Client: The target is the putative HTH-type transcriptional regulator YybR: MVDKKTKEWSGCPVRFGMSQFGDKWSFLIIRDLMFKGRKYYNEFLESGEGISTNILASRLADLEENGLVTKRQDTIKRSKYVYALTEKGIALMPMMLAMIDWAEKYDDKTEVPSDFIEELRHQPEALRQKLLKSLKSD

The starting nanobody, numbered sequentially along its chain, is: EVQLVESGGGLVQPGGSLTLSCAASGFTFSDYLMAWYRQAPGKKRELVAYIFDPDNIYYMKSVKGRFTISRDNAKNSVYLQMNSLRAEDTAVYYCAARKIFHFETYWGQGTLVTVSS

Structure prediction before any mutation:
């Protein structure tokens, strides 16, 4: 019989997040799915970040096991899988947007489009709704 | 083949007006945020205005009240009405299109606006 406390306690919410997506490559895959319109395996490889095939496969598998990403066989390109964020994965959107806002403030060489950052700051609800619509229509 | 083709640039006197147009093709126009940027010589390209729909419009501080952005989804076109032009508005003006939340921006070739006496 394991300790009753071990069965009943929940971990730190930040630690939980770290266990689910808390590495460089998992964040970048989520970025590509959420903000770059990427959905095929080779598109993640070609992101310019230099991810290896072994790491990419491992991180996609982890994200799928954690319920953040799904894959399905493409209805048009039947030899390929299409990756998408789940509802759980889409729920990370406020956090990802906050990270972008923070990074733009402190990185004077950021490549975030100026129209995106101004929309995020001045019309955040309109931005959120358009993103949700875009992600669900894919 | 996304294409953005600007027109309407030229030489205008201070206090004058000019209308820029941008005709878009190769994508579903209504799904895209449309923007005008400008770049003066030796300066960083800067956002002038964007529009997604009538309730989602932005202007940079120095042009607010003088410039008006609009779009016509039936004509796949975006416009920039520039009034009360000043010398500091002299720049190459670029039409830009970005699908919501994609960080990849499509750019036009640019149209030169010169405000000079």

Consultant: Every structure and change in binding here is a prediction rather than a measurement.

Client: What does F103->W in the binder's CDR3 do?

Consultant: Predicted affinity rises, and this becomes the working design. Tryptophan keeps phenylalanine's backbone hydrogen bond to target F35 and its contacts with F35, V112, P113 and F116. It also reaches target K36, I100 and E111, so the larger ring probably fills this mostly hydrophobic patch better.

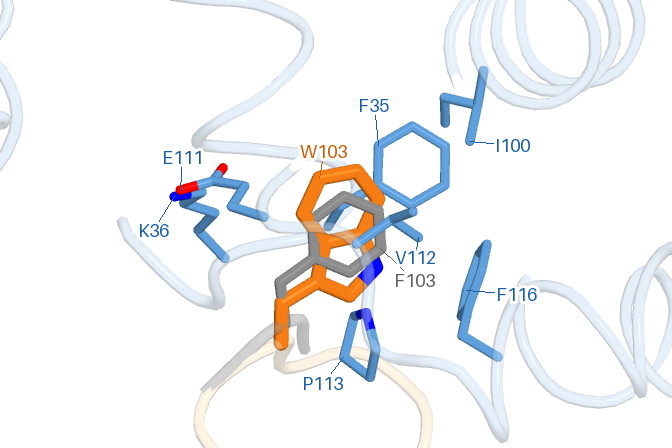
F103->W, with the old side chain gray, the new one orange, and target residues including F35, P113 and F116 blue. In every panel, a dashed line is a polar contact in that particular model; the text goes by what most predictions agree on, which may be fewer bonds.

Client: And D55->S in CDR2?

Consultant: It is predicted to be harmless but brings no gain, so the working design stays. A backbone hydrogen bond to target Q123 dwindles to a glancing contact, suggesting that bond matters little.

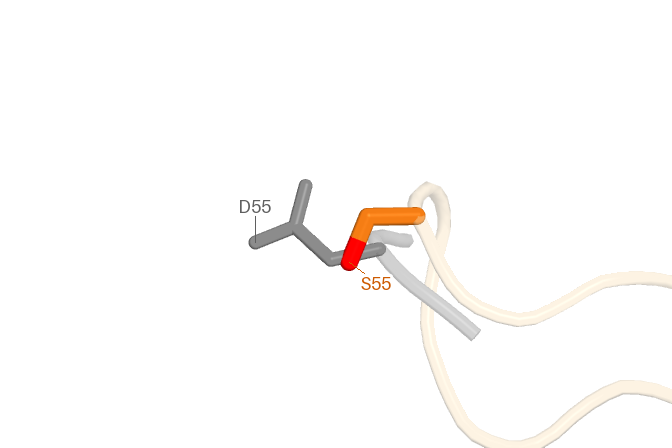
D55->S, with no target residue near enough to draw.

Client: What about R98->K/W103->H in CDR3?

Consultant: Predicted affinity falls sharply, and the mutant cannot be placed reliably. R98 had a salt bridge to target D115 and lay against P113 and F116. Lysine keeps the charge without the flat guanidinium group, and histidine is smaller than tryptophan; either could be responsible.

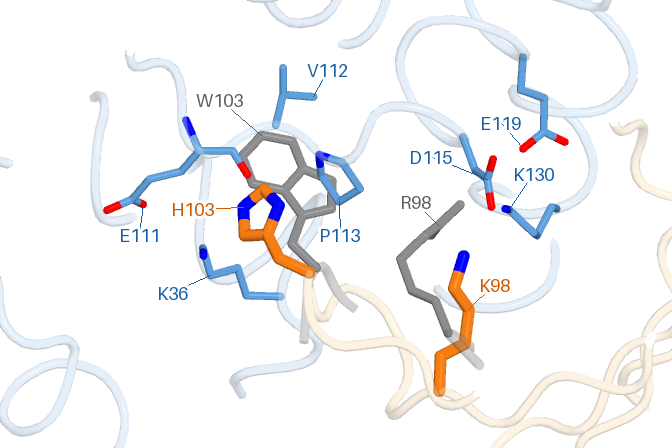
R98->K/W103->H near target K36, P113 and D115.

Client: How does I57->Q/R98->L/F101->H fare?

Consultant: It is expected to hurt badly, leaving no dependable structure. In the working design, CDR2's I57 only grazes target Q123, while CDR3's F101 rests on target L131 and S134. Leucine cannot replace the R98 salt bridge, though that is only one possible cause.

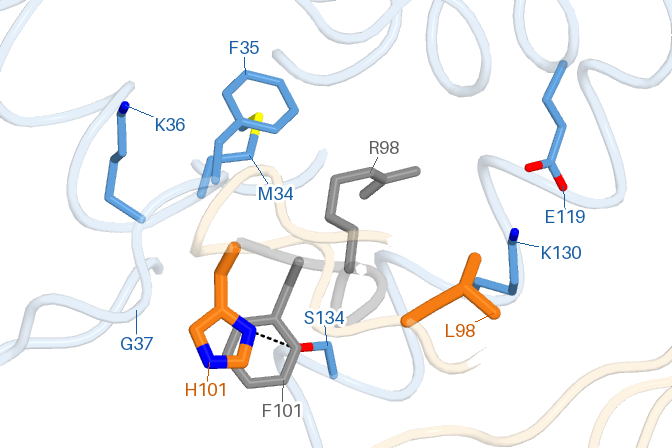
R98->L and F101->H, with target F35, K130 and S134.

Client: And I100->V/F101->I in the binder's CDR3?

Consultant: The pair is predicted to be helpful and is carried forward. Valine retains isoleucine's contact with target K130. Position 101 keeps target S134, trades L131 for L135, and gains a backbone hydrogen bond with K36. Smaller side chains may let the loop settle better, but neither earns separate credit.

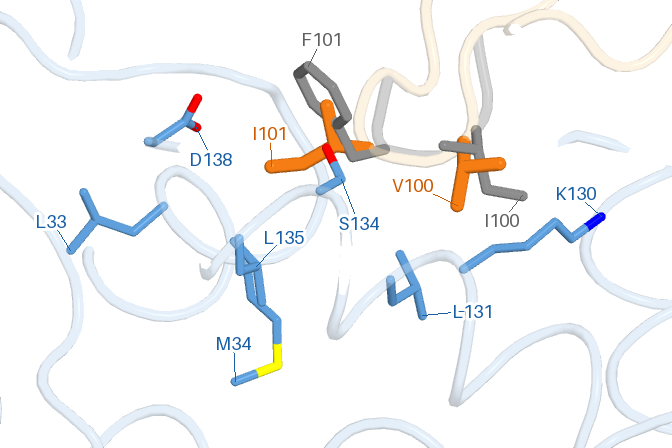
I100->V/F101->I beside target K130, L131, S134 and L135.

Client: What happens with Y50->S in CDR2?

Consultant: Predicted affinity falls steeply, with no trustworthy binding geometry. Tyrosine lay across target D115, E118 and E119, and serine is probably too short to cover that helix face.

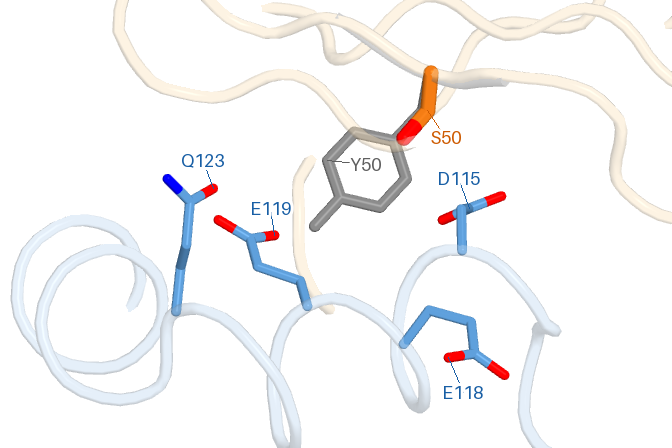
Y50->S laid onto the earlier design's pose, by target D115, E118 and E119.

Client: How about I57->Q/W103->I?

Consultant: This is predicted to be very harmful, and the complex becomes uncertain. I57 hardly engages the target, so losing tryptophan's broad contact around target F35 and F116 is the likelier cause.

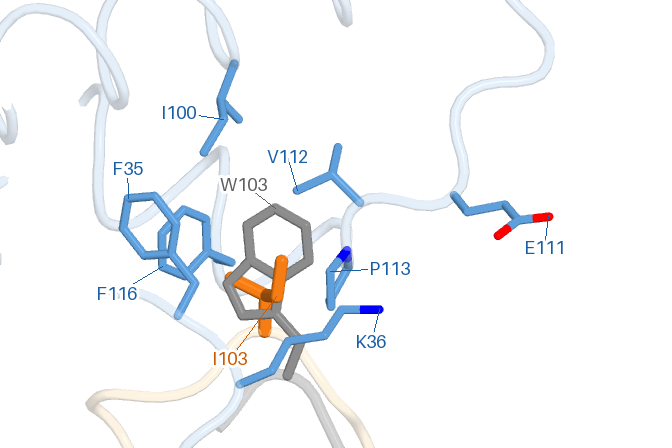
W103->I among target F35, V112, P113 and F116.

Client: What does Y50->H do?

Consultant: It is expected to hurt greatly here, and no reliable arrangement emerges. The smaller, more polar ring may not replace tyrosine against target D115, E118 and E119 in this design.

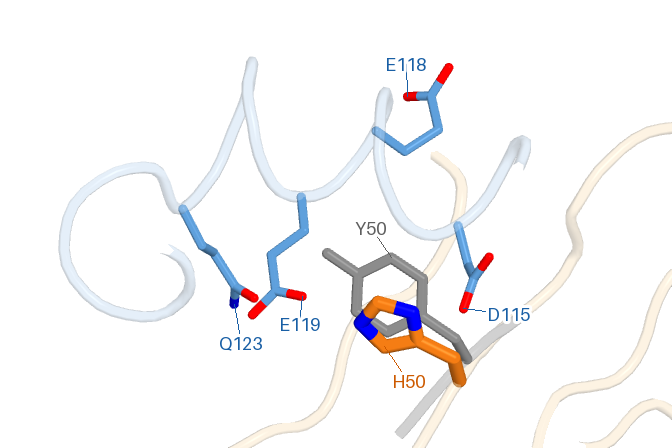
Y50->H near target D115, E118, E119 and Q123.

Client: And Y50->R/N56->R/W103->F?

Consultant: Predicted affinity falls a long way. The substitutions remove the Y50 ring, replace CDR2's hydrogen-bond partner for target E119, and shrink the ring at 103. Arginines might seem suited to an acidic helix, but without a credible structure their effect cannot be read.

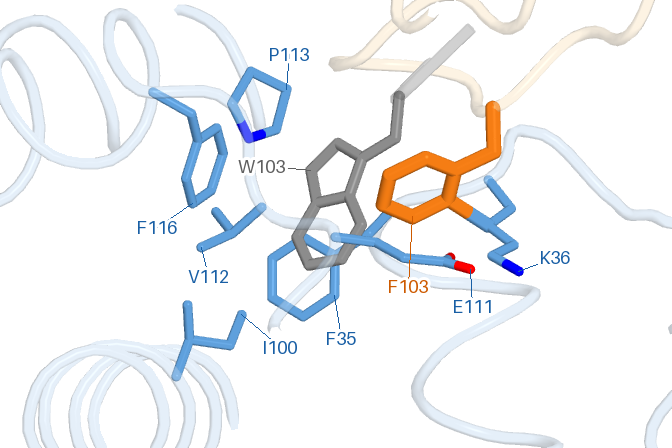
W103->F, with target F35, K36, P113 and F116.

Client: What about D55->S/N56->D/I101->N?

Consultant: Predicted affinity rises, and all three enter the working design. D56 loses asparagine's hydrogen bond to target E119 and sits near its like charge, but gains a salt bridge to K130. N101 hydrogen-bonds to target S134, where isoleucine leaned on S134 and L135. S55 again loosens the contact with target Q123. Elsewhere, binder Y58 hydrogen-bonds to target H122, and binder M60 meets target E118. The new pairings plausibly outweigh the repulsion.

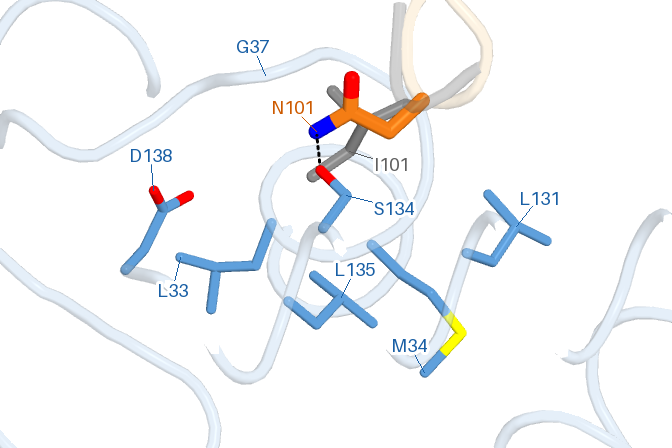
I101->N beside target G37, L131, S134 and L135.

Client: And H102->D in CDR3?

Consultant: That is expected to help, and it is kept. The contact moves from target G37 to K36. A negative charge may suit the neighbouring lysine, although no salt bridge appears.

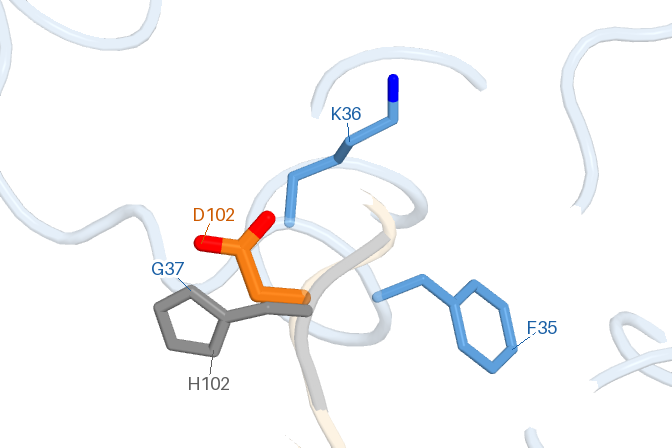
H102->D next to target F35, K36 and G37.

Client: How does Y50->H/I57->Q fare?

Consultant: Predicted affinity holds about level, so the working design stands. Histidine keeps target D115 but loses tyrosine's E119 contact and Q123 hydrogen bond. Meanwhile, Q57 makes a backbone hydrogen bond to target Q123, and binder Y58 bonds to target E118. Those bonds, or the substitutions adopted in between, may explain why histidine is now tolerated.

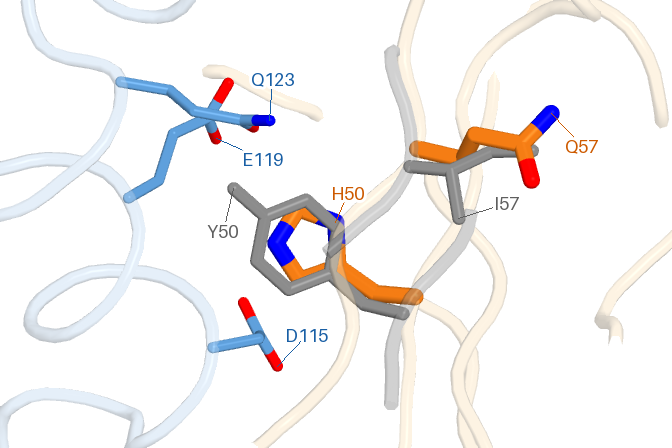
Y50->H/I57->Q, with target D115, E119 and Q123.

Client: What about A35->K in the binder's CDR1?

Consultant: It is predicted to be severely harmful. Alanine just brushed target D115, whereas lysine forms a salt bridge with it. However, binder L33 loses D115, and framework Y37 and L47 no longer sit snugly against target S114. The long side chain seems to disrupt a close fit, despite new polar contacts.

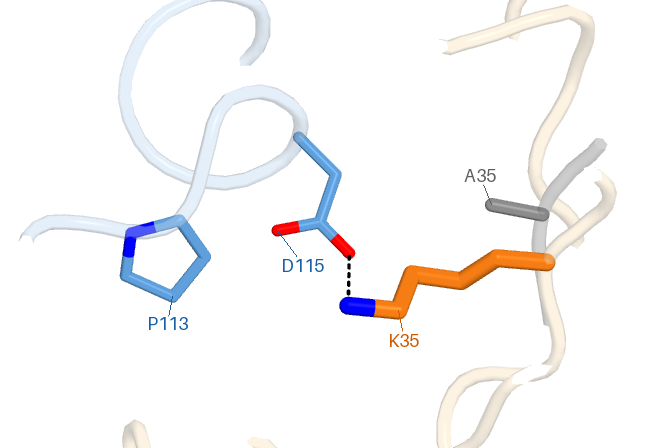
A35->K near target P113 and D115.

Client: And D102->Q/W103->F?

Consultant: Predicted affinity falls. Glutamine only skims target K36, and phenylalanine retains just V112, P113 and F116. The loop also loses backbone hydrogen bonds to target F35 and G37, suggesting a looser grip.

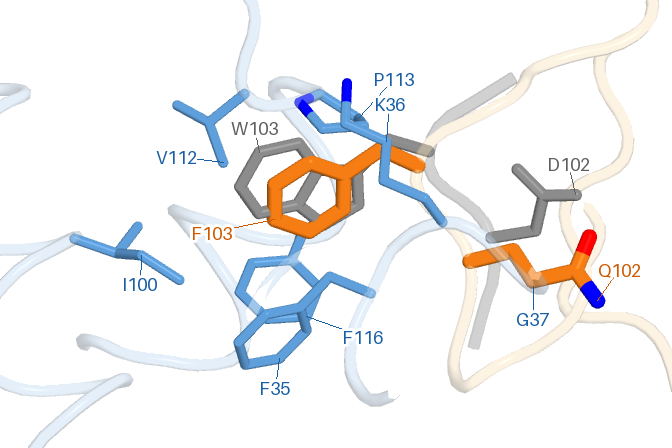
D102->Q/W103->F beside target F35, K36, G37 and F116.

Client: What does the binder's V100->I/W103->F do?

Consultant: This pair is expected to hurt considerably. Isoleucine touches target K130 and L131 as valine did, while phenylalanine gives up target K36, I100 and E111. Those losses do not fully explain so large a drop.

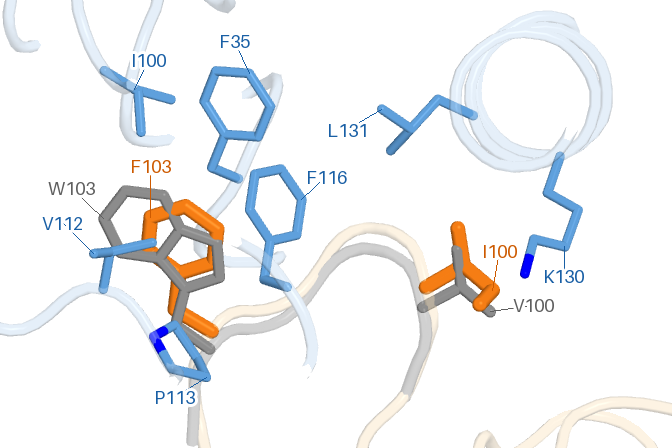
V100->I/W103->F, with target F35, F116, K130 and L131.

Client: How about R98->M?

Consultant: Predicted affinity falls heavily, and the binder's placement is unclear. Methionine is long but uncharged, so the missing salt bridge to target D115 is a likely reason.

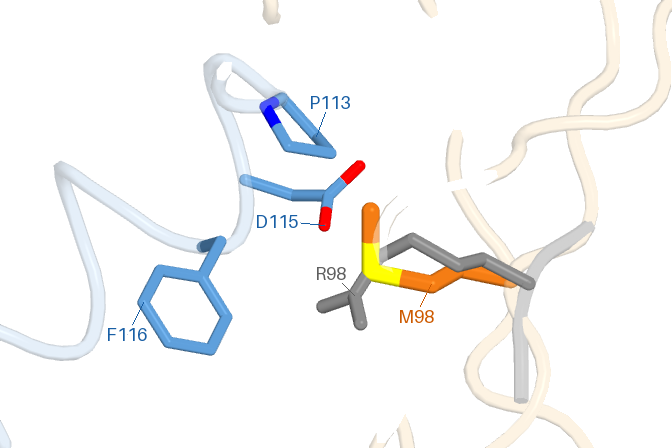
R98->M laid onto the earlier design's pose, near target P113, D115 and F116.

Client: And W103->M?

Consultant: The substitution is predicted to be harmful. Methionine preserves the backbone bond to target F35 and most of the patch, but misses target I100 and E111. Binder Y58 and M60 also lose contacts, though others form. A flexible chain probably fills this space less well than tryptophan.

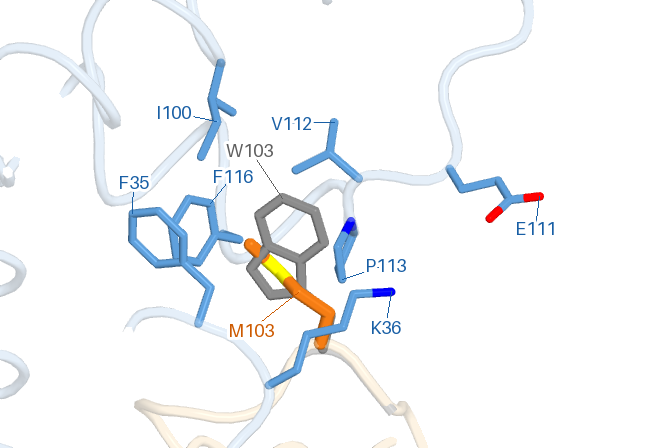
W103->M among target F35, I100, E111 and F116.

Client: What about I57->P/D102->Q?

Consultant: It is expected to hurt. Proline loses the faint contact with target Q123, while glutamine touches K36 and G37 without aspartate's charge. Binder D56 escapes target E119 but loses its K130 salt bridge, and binder Y58 loses its bond to target H122. Proline may distort CDR2, though its effect is not isolated.

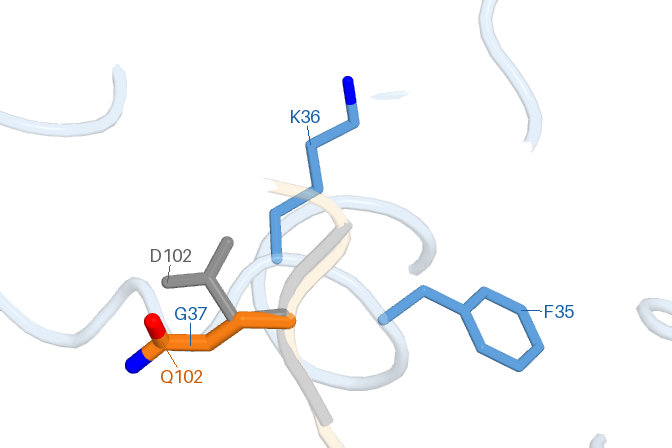
D102->Q by target F35, K36 and G37.

Client: Which design is best overall?

Consultant: The working design, carrying D55->S/N56->D/I100->V/F101->N/H102->D/F103->W. Its predicted affinity is far above the start's, with a confidently modelled interface.

Its sequence is: EVQLVESGGGLVQPGGSLTLSCAASGFTFSDYLMAWYRQAPGKKRELVAYIFDPSDIYYMKSVKGRFTISRDNAKNSVYLQMNSLRAEDTAVYYCAARKVNDWETYWGQGTLVTVSS

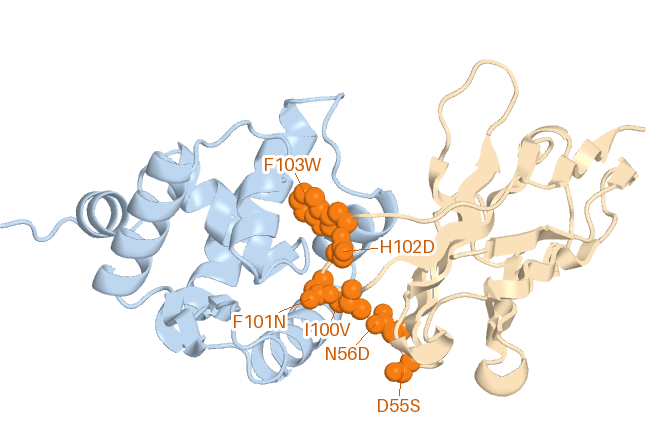
The whole final complex, with the target pale blue, the binder pale orange, and side chains that differ from the start as orange spheres.

Client: What does this target want from a binder?

Consultant: The predictions favor two CDR3 anchors: tryptophan at 103 for the patch around target F35, V112, P113 and F116, and arginine at 98 for target D115. Binder L33, Y37, L47 and Y50 cover the target helix beginning at S114, with a small residue at binder position 35 leaving them room. Around that core, the predictions favor D102 beside target K36 and, with support only from combined substitutions, D56 facing target K130, V100 against K130 and L131, and N101 bonding to S134.

They argue against shrinking W103, replacing R98, or crowding position 35 for a salt bridge. Tyrosine is the safest choice at 50, where serine fares poorly and histidine is tolerated only in one context.